The target was pimeloyl-ACP methyl ester carboxylesterase from Actinomycetes.

Target sequence: MGHHPEPEATPLILLHGWPGAVTDFLDVIGPLTDPRSHGGDPDDAFHLVIPSLPGFGFSIPLAGPGMGTERMAGLFVELMSRLGYERYGVQGYDTGSWVAPEMAEQAPENVVGLHLNAMITFPYGEEEEKALEGADRRRWESMRDFNDGYLQCNGKRPQTVAYGLTDSPVGQLAWMVEKFKELTMPEEGLPEDSLDRDRMLTCVSVYWLTGTAGSAAQIYYENISANDWSGAGDGGEGEADSRSEGPGGWPTERGTVPTGVLLSAHDVTVRPWAERDHEIVRWTELGEGGHFLSLEKPDLLVGDIRAFFRDLR

Starting binder sequence: FDPDDDVIVVLVINADAPNKLRVVQRFANMDDDDPDNDLVIVYDIDHDTGDVDVEVMTAGESR

Folding the sequences together gives this model.
């Protein structure tokens, strides 16, 4: 009775990535919704909205083709409106880091802030790439040299691989655990050295039991193959890279919604390119963790989300 | 009820009652652009007791 009633808590939608699921956020739900019980300030509480992205988890079947970043963002803008939230934050990583800025572009009067981790960035042309120094150059080189076989399969022939993944539990496990291993810290050792074994197996089980290997890849296909010749993926600047255009598509305009970026030790986000495309008001670099921060370092992710939205108030 | 509609499943946890989980499943009505005719299934779960209540409605009714 002595704490503030939560009509003032910020609504926050959390957007997972690939090969993630809503279960990636299980360890952050308590701290974000009930900070008092988790050693936090009760004034930092959020109302959480955690969708399974269309084609992932239980958000199946897809109604048809066309589920790319823009359509997915439109569904979530509509979702937040239907839940009665006129002003809300968006947090996303990986796939979610593509969708979240698009929500802000479609609904700039409703999205109060973007918090992004595992954010993907690209040069607009060779001049920007050649200008990189220090950590930003190392991040770009790591991104360029990344084992992108999964991306090419998801982006170009998702259905062919999905038949095997849907018929083999160990195939589905290996497909996903390779990314859990490659994208987390420490790089040496077993996947269990960086991620809780039961959380990994839970995530794999969601894909296996729902049969979503193919549908979860749809956003890659829509952004890479279906958009090959679109204005967003066309032009000399994007063609300088060694592979097809990126999985999230190209931003159309610089965002105006306040944005916080959280960069783990393993992340490859290039700061000047992120600042080119977004109104960045907070930039945090960690000395630890990787792509799956809600699984690897939930306390660090929660802390940065709280700090970001507190500063916007 | 057409299973070809896009289906979105959402976990909703309100800071006012963080021990309560709401799961919302929404199905678009392909015959009608009016979003109020979408099918909505709501599961209200009390994770302290394990009680689950299920309600089926249209999106217009869920407002």
């Amino acid at each position: 009775m002595g704490h503030h009633p939560e009509p003032e808590a910020t609504p926050l939608i959390l957007l997972h990535g690939w090969p993630g699921a809503v279960t990636d956020f299980l360890d952050v739900i308590g701290p974000l919704t009930d900070p008092r019980s988790h050693g936090g300030d009760p004034d930092d509480a959020f109302h959480l909205v955690i969708p399974s992205l269309p084609g992932f988890g239980f958000s199946i079947p897809l109604a048809g083709p066309g589920m790319g970043t823009e359509r997915m963002a439109g569904l979530f803008v509509e979702l937040m409106s239907r839940l009665g939230y006129e002003r809300y934050g968006v947090q996303g990583y990986d796939t979610g880091s593509w969708v979240a800025p698009e929500m802000a572009e479609q609904a700039p009067e409703n999205v109060v802030g973007l918090h992004l981790n595992a954010m993907i960035t690209f040069p607009y042309g060779e001049e920007e790439e050649k200008a990189l120094e220090g950590a930003d150059r190392r991040r770009w080189e790591s991104m360029r040299d990344f084992n992108d076989g999964y991306l090419q399969c998801n982006g170009k022939r998702p259905q062919t691989v999905a038949y095997g993944l849907t018929d083999s539990p160990v195939g589905q496990l290996a497909w996903m655990v390779e990314k859990f291993k490659e994208l987390t810290m420490p790089e040496e050792g077993l996947p269990e050295d960086s991620l809780d074994r039961d959380r990994m197996l839970t995530c794999v089980s969601v894909y296996w039991l729902t049969g979503t290997a193919g549908s979860a890849a749809q956003i890659y296909y829509e952004n890479i193959s279906a958009n090959d010749w679109s204005g967003a993926g066309d032009g000399g600047e994007g063609e300088a890279d060694s592979r097809s255009e990126g999985p999230g598509g190209w931003p159309t305009e610089r965002g105006t919604v306040p944005t916080g970026v959280l960069l783990s030790a393993h992340d490859v986000t290039v700061r000047p390119w992120a600042e080119r495309d977004h109104e960045i008001v907070r930039w945090t670099e960690l000395g630890e963790g990787g792509h799956f921060l809600s699984l690897e370092k939930p306390d660090l992710l929660v802390g940065d989300i709280r700090a970001f939205f507190r500063d916007l108030r | 009820f057409d299973p070809d509609d896009d289906v979105i499943v959402v976990l909703v946890i309100n800071a006012d009652a963080p021990n309560k989980l709401r799961v919302v499943q929404r199905f678009a009505n392909m015959d009608d652009d009016d979003p109020d005719n979408d099918l909505v299934i709501v599961y209200d779960i009390d994770h302290d007791t394990g009680d689950v209540d299920v309600e089926v409605m249209t999106a217009g009714e869920s407002r």

No experiments stand behind these structures or binding outcomes; all are computed predictions.

## Design 1: V7L

With V7L, predicted binding stayed about level. In the binder's first strand, V7 had rested against target I60, and the longer leucine reached target P61 as well. The extra nonpolar contact brought no clear benefit, so the starting design was kept.

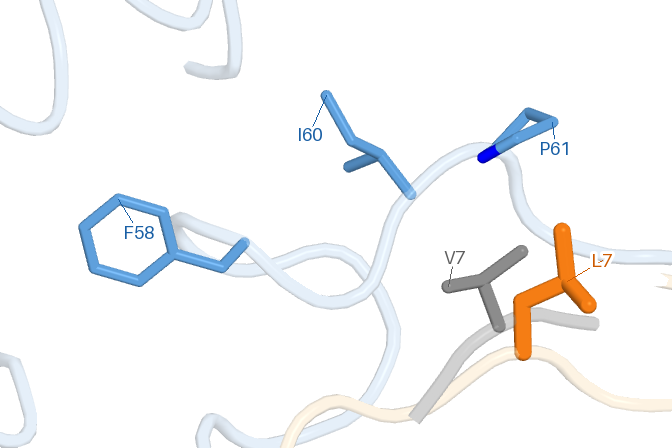
V7L with target F58, I60 and P61, showing the old side chain in gray, the new one in orange and target residues in blue. Only one of the repeated predictions is pictured each time, with dashes for its possible hydrogen bonds; the text goes by what most predictions agree on, which may be fewer bonds.

## Design 2: D36H

When D36H was introduced into the starting design, modelled binding was essentially unchanged. Neither aspartate nor histidine at this binder loop position made a lasting contact with the target, which probably explains why removing the negative charge mattered little. The mutation was not kept.

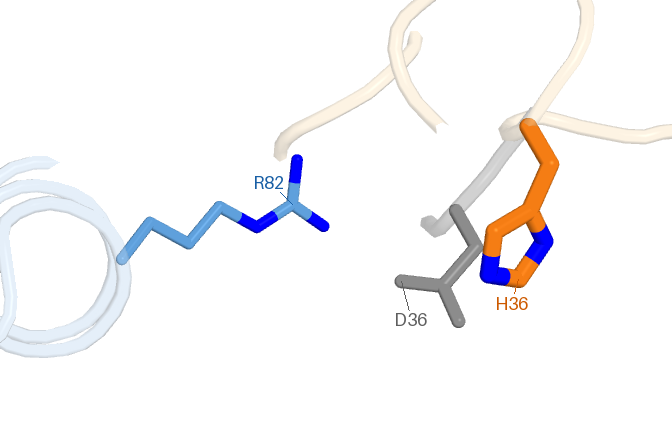
D36H shown with target R82.

## Design 3: L11K

L11K hurt predicted binding severely. In the first strand, binder L11 had lain against target V22 while its backbone hydrogen-bonded to that of target I50. With lysine, the binder could not be placed reliably. A charged group was probably a poor match for this nonpolar spot and may have disturbed the backbone pairing too. Leucine stayed.

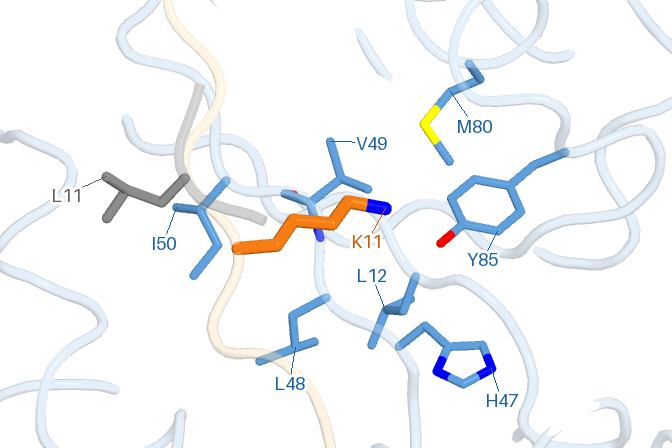
L11K laid onto the earlier design's pose, with target L12, H47, L48, V49, I50, M80 and Y85.

## Design 4: V10R

In the presence of V10R, computed binding appeared greatly diminished. Binder V10, also in the first strand, had nestled against target P51 and L79, whereas the arginine variant had no dependable bound arrangement. A surface suited to a compact hydrophobic side chain likely offered neither room for arginine nor compensation for its charge. The starting design remained the best design so far.

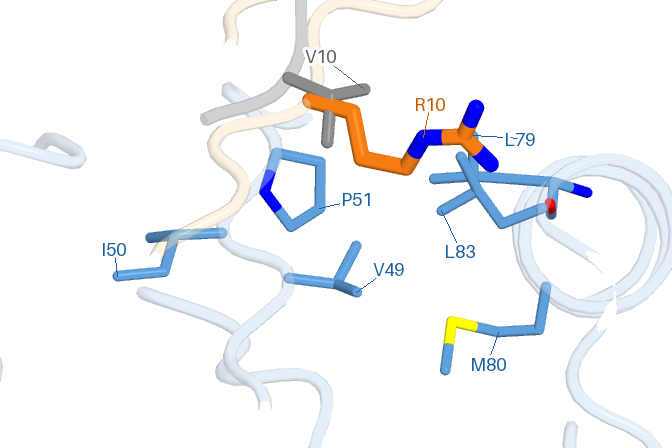
V10R overlaid on the earlier design's pose, with target V49, I50, P51, L79, M80 and L83.

## Design 5: N14R

The model suggested that N14R left affinity higher than before. In the first strand, binder N14 had both touched and hydrogen-bonded to target H47. Arginine still lay against H47 but hydrogen-bonded to target Y85 instead, while binder D6 lost its hydrogen bond to the backbone of target A63. Arginine's reach to a new polar partner may have outweighed the losses. N14R was carried forward.

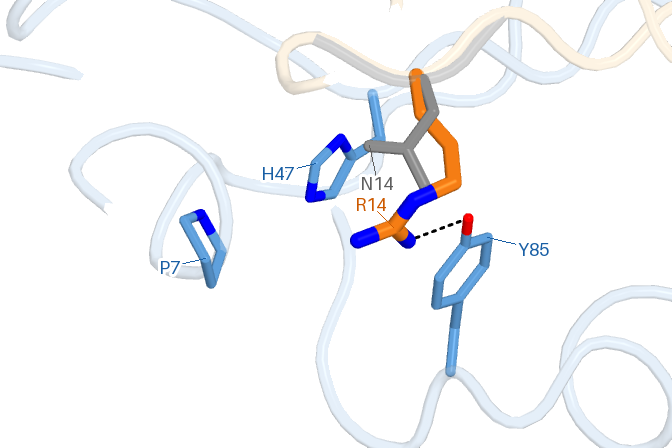
N14R with target P7, H47 and Y85.

## Design 6: D6E

Where D6E was made on the N14R design, predicted affinity was preserved. Binder loop residue D6 had formed a salt bridge with target R71 and touched target L75. Glutamate gave up the bridge, hydrogen-bonded to the backbone of target A63, and contacted target A63, M67 and L75. Elsewhere, binder F1 met target R71, binder P3 met target E78, and binder D4 formed a salt bridge with target R82. These additions yielded no net advantage, and D6 was retained.

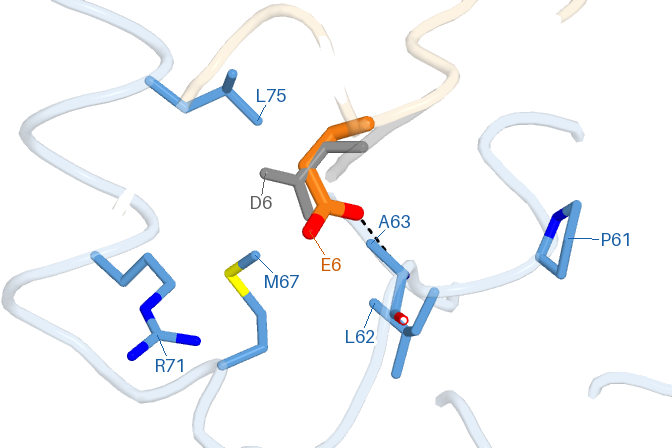
D6E with target P61, L62, A63, M67, R71 and L75.

## Design 7: I13Q

With I13Q, predicted binding went down. Like isoleucine, glutamine at this first-strand position touched target I29 and T33 and kept the backbone hydrogen bond to target L48, so the contacts alone did not explain the drop. Plausibly, a polar amide paid a price for leaving water that isoleucine's hydrocarbon did not. The mutation was dropped.

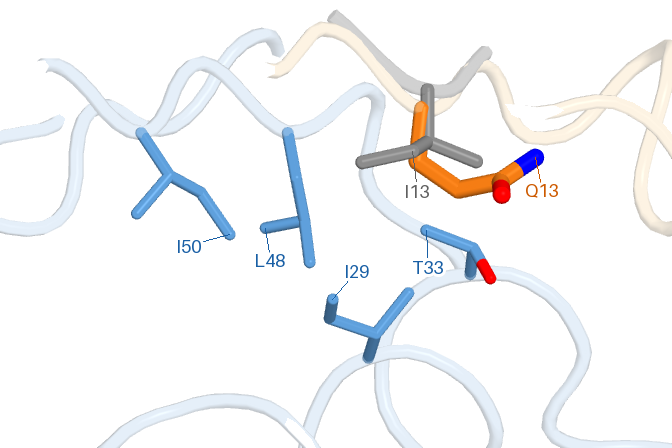
I13Q with target I29, T33, L48 and I50.

## Design 8: V10R

When V10R was introduced into the best design so far, now carrying N14R, modelled binding was sharply weakened. Binder V10 had sat among target V49, I50, P51 and L79, and arginine again left the binder without a credible placement. The same result in both backgrounds supported the inference that this hydrophobic patch could not accommodate a long, charged side chain. Valine stayed.

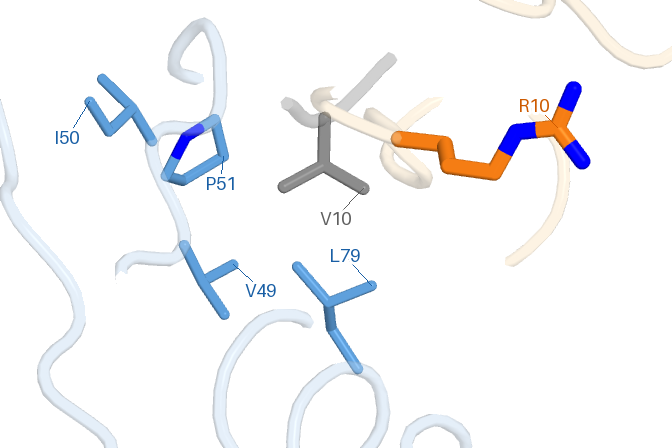
V10R with target V49, I50, P51 and L79.

## Design 9: D2I

D2I neither helped nor hurt predicted binding. In the binder's N-terminal loop, D2 had only grazed target R71, and isoleucine found no steady partner for its nonpolar surface. Binder D6 regained its hydrogen bond to the backbone of target A63, and binder D36 formed a salt bridge with target R82, without evident benefit. The mutation was set aside.

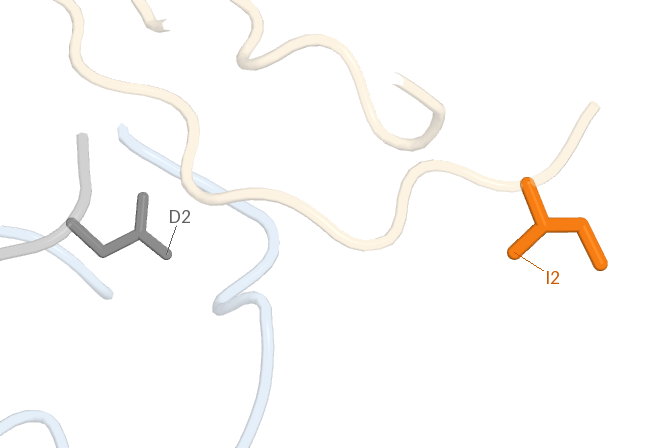
D2I with the old binder laid onto the new pose and no target residue near enough to draw.

## Design 10: V7L

In the presence of V7L, this time alongside N14R, computed binding appeared diminished. Valine and leucine both contacted target I60, and binder F1 gained a contact with target R71. Leucine did not reach target P61 as it had in design 1, where the mutation was neutral. That contact may have offset a cost of replacing strand-favoring valine, though the cause remained unclear. V7 was retained.

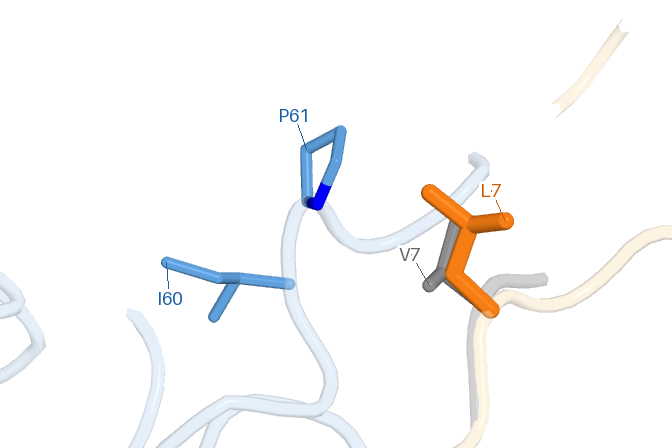
V7L with target I60 and P61.

## Design 11: I13H

The model suggested that I13H left affinity far lower than before. Binder I13 had leaned on target I29 and T33 and paired its backbone with target L48, but the histidine variant gave no trustworthy complex. Together with I13Q, this pointed to a preference for an aliphatic side chain, with a rigid polar ring perhaps harder to fit than a flexible amide. Isoleucine stayed.

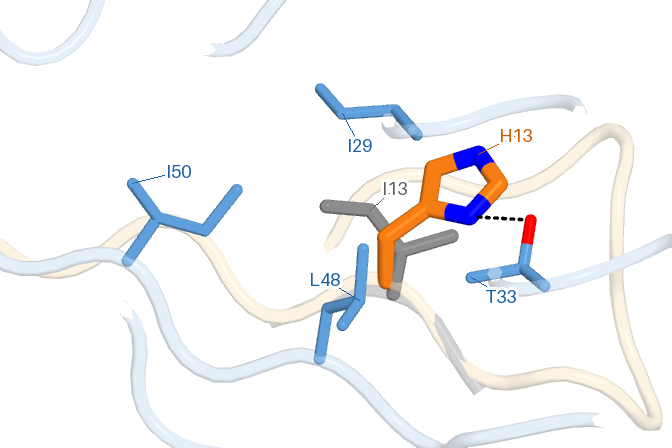
I13H with target I29, T33, L48 and I50.

## Design 12: A15T

Where A15T was made, predicted affinity fell steeply. Near the end of the first strand, binder A15 had touched target E6 and hydrogen-bonded through its backbone to target H47. With threonine, the binder's position became uncertain. The larger, branched side chain may have crowded a place where the backbone needed to approach closely. The mutation was not kept.

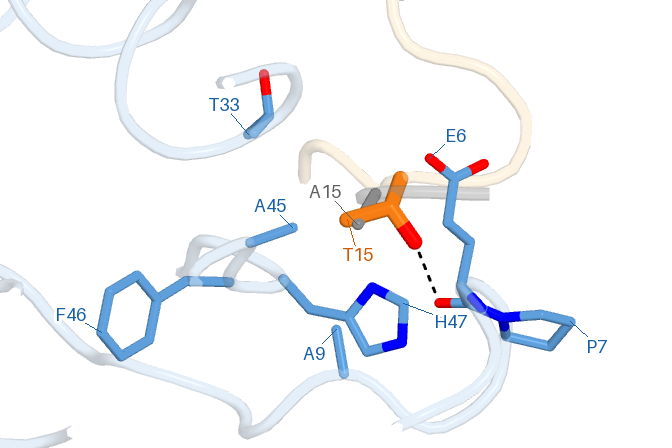
A15T with target E6, P7, A9, T33, A45, F46 and H47.

## Design 13: A59K

With A59K, expected binding stayed put. In the binder's C-terminal loop, A59 had just brushed target R82, and lysine made no persistent contact. Its charge could probably remain in water at little cost or gain. The N14R design was still the best design so far.

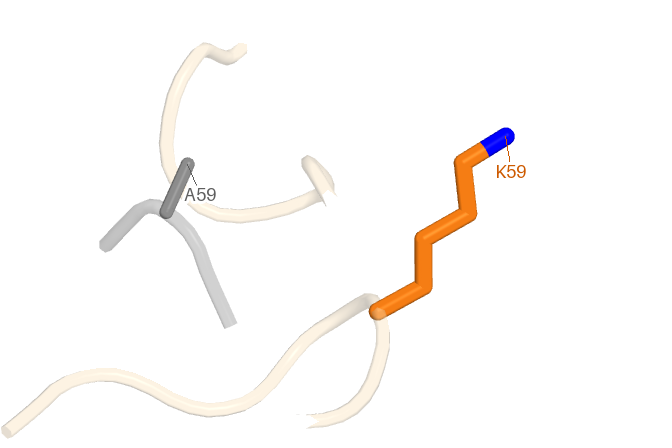
A59K with the old binder laid onto the new pose and no target residue close enough to show.

## Design 14: S62L

When S62L was introduced into the best design so far, predicted binding was greatly improved. Serine in the binder's C-terminal loop had made no stable contact, whereas leucine settled against target L83. Binder D6 also recovered its hydrogen bond to the backbone of target A63, binder V7 reached target P61, and binder R26 formed a salt bridge with target E78. Covering a hydrophobic residue on the target helix plausibly contributed, along with these wider adjustments. S62L was carried forward with N14R.

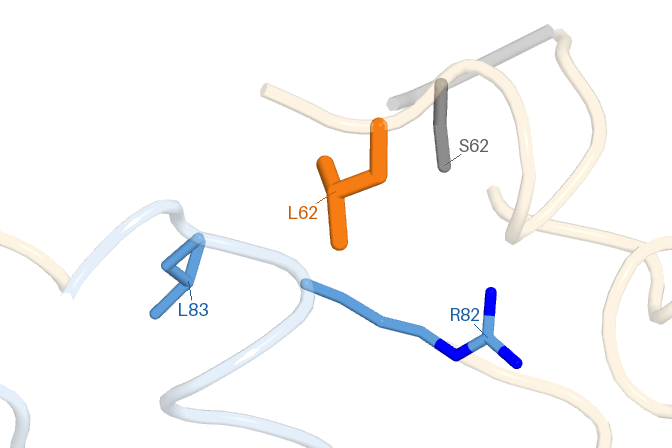
S62L with target R82 and L83.

## Design 15: D16T

D16T helped computed binding. At the end of the first strand, binder D16 had made only glancing contact with target E6 and H47, and threonine had no steady partner. The binder shifted, bringing its D6, I8 and A15 against target L75, F76 and D34, respectively. Binder D6 lost its hydrogen bond to target A63 and its contact with target M67, and binder V7 left target I60.

The benefit was probably indirect, arising from less negative charge near target E6, threonine's preference for strands, or the new seating. D16T joined N14R and S62L in the best design so far.

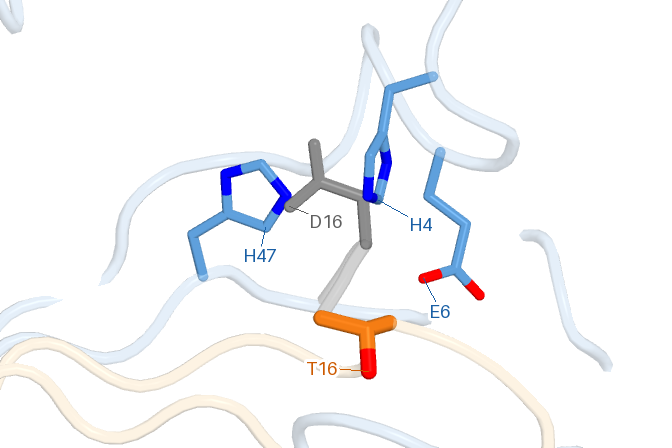
D16T with target H4, E6 and H47.

## Design 16: L21Y

In the presence of L21Y, predicted binding appeared unaffected. In the second strand, binder L21 had skimmed target I29, T33 and D34, while the larger tyrosine lay against target G30 and D34. Target T33 gained contact with binder A15 but lost it with binder I13, and the backbone hydrogen bond from binder N19 to target S37 disappeared. Gains and losses may have cancelled, and the mutation was not kept.

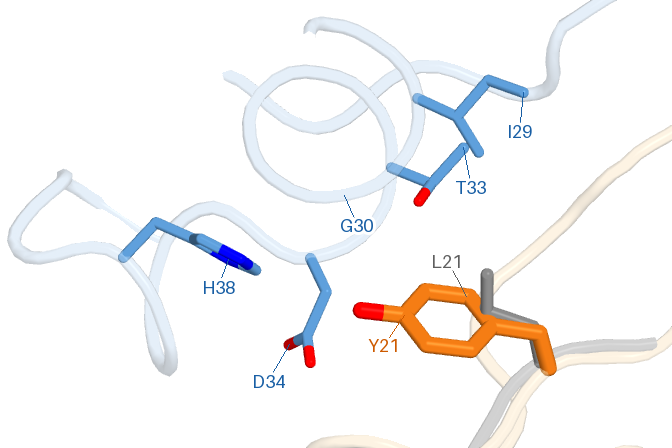
L21Y with target I29, G30, T33, D34 and H38.

## The resulting design

The best design overall was design 15, which carried N14R, D16T and S62L and was predicted to bind far better than the start.

Final sequence: FDPDDDVIVVLVIRATAPNKLRVVQRFANMDDDDPDNDLVIVYDIDHDTGDVDVEVMTAGELR

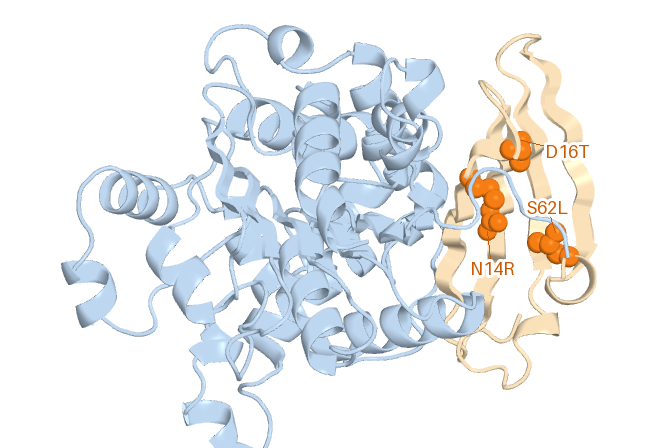
The whole final complex, with the target in pale blue, the binder in pale orange and side chains that differ from the start as orange spheres.

## What the predictions favored

The final interface was modelled with confidence and centered on the binder's first strand, where V9, L11 and I13 paired backbone to backbone with target S52, I50 and L48. Nonpolar side chains flanked this pairing. Binder I8 met target L75 and F76, binder V9 met target F58, and binder V12 met target L83. Binder V10 sat against target V49, P51 and L79, and binder I13 against target I29 and T33.

Beyond the strand, binder R26 and M30 lay along the target helix spanning L75 to L83. The backbones of binder N29, M30 and D32 hydrogen-bonded to target R82, and that of binder N19 to target D34 and S37. These binder positions were not varied, so their side-chain preferences remained untested.

On the binder, the predictions favored compact valine at 7 and 10, aliphatic side chains at 11 and 13, and small alanine at 15. They also preferred arginine to asparagine at 14, neutral threonine to aspartate at 16, and hydrophobic leucine to serine at 62. However, neither the bond from binder R14 to target Y85 nor the contact between binder L62 and target L83 featured in the final, shifted interface, so those explanations stayed tentative.

Mutations at binder positions 2, 6, 21, 36 and 59 made little predicted difference, even when they added contacts. The changes the predictions argued against all lay in the first strand: long, positively charged side chains at 10 or 11, polar ones at 13, added bulk at 15 and, less consistently, leucine at 7.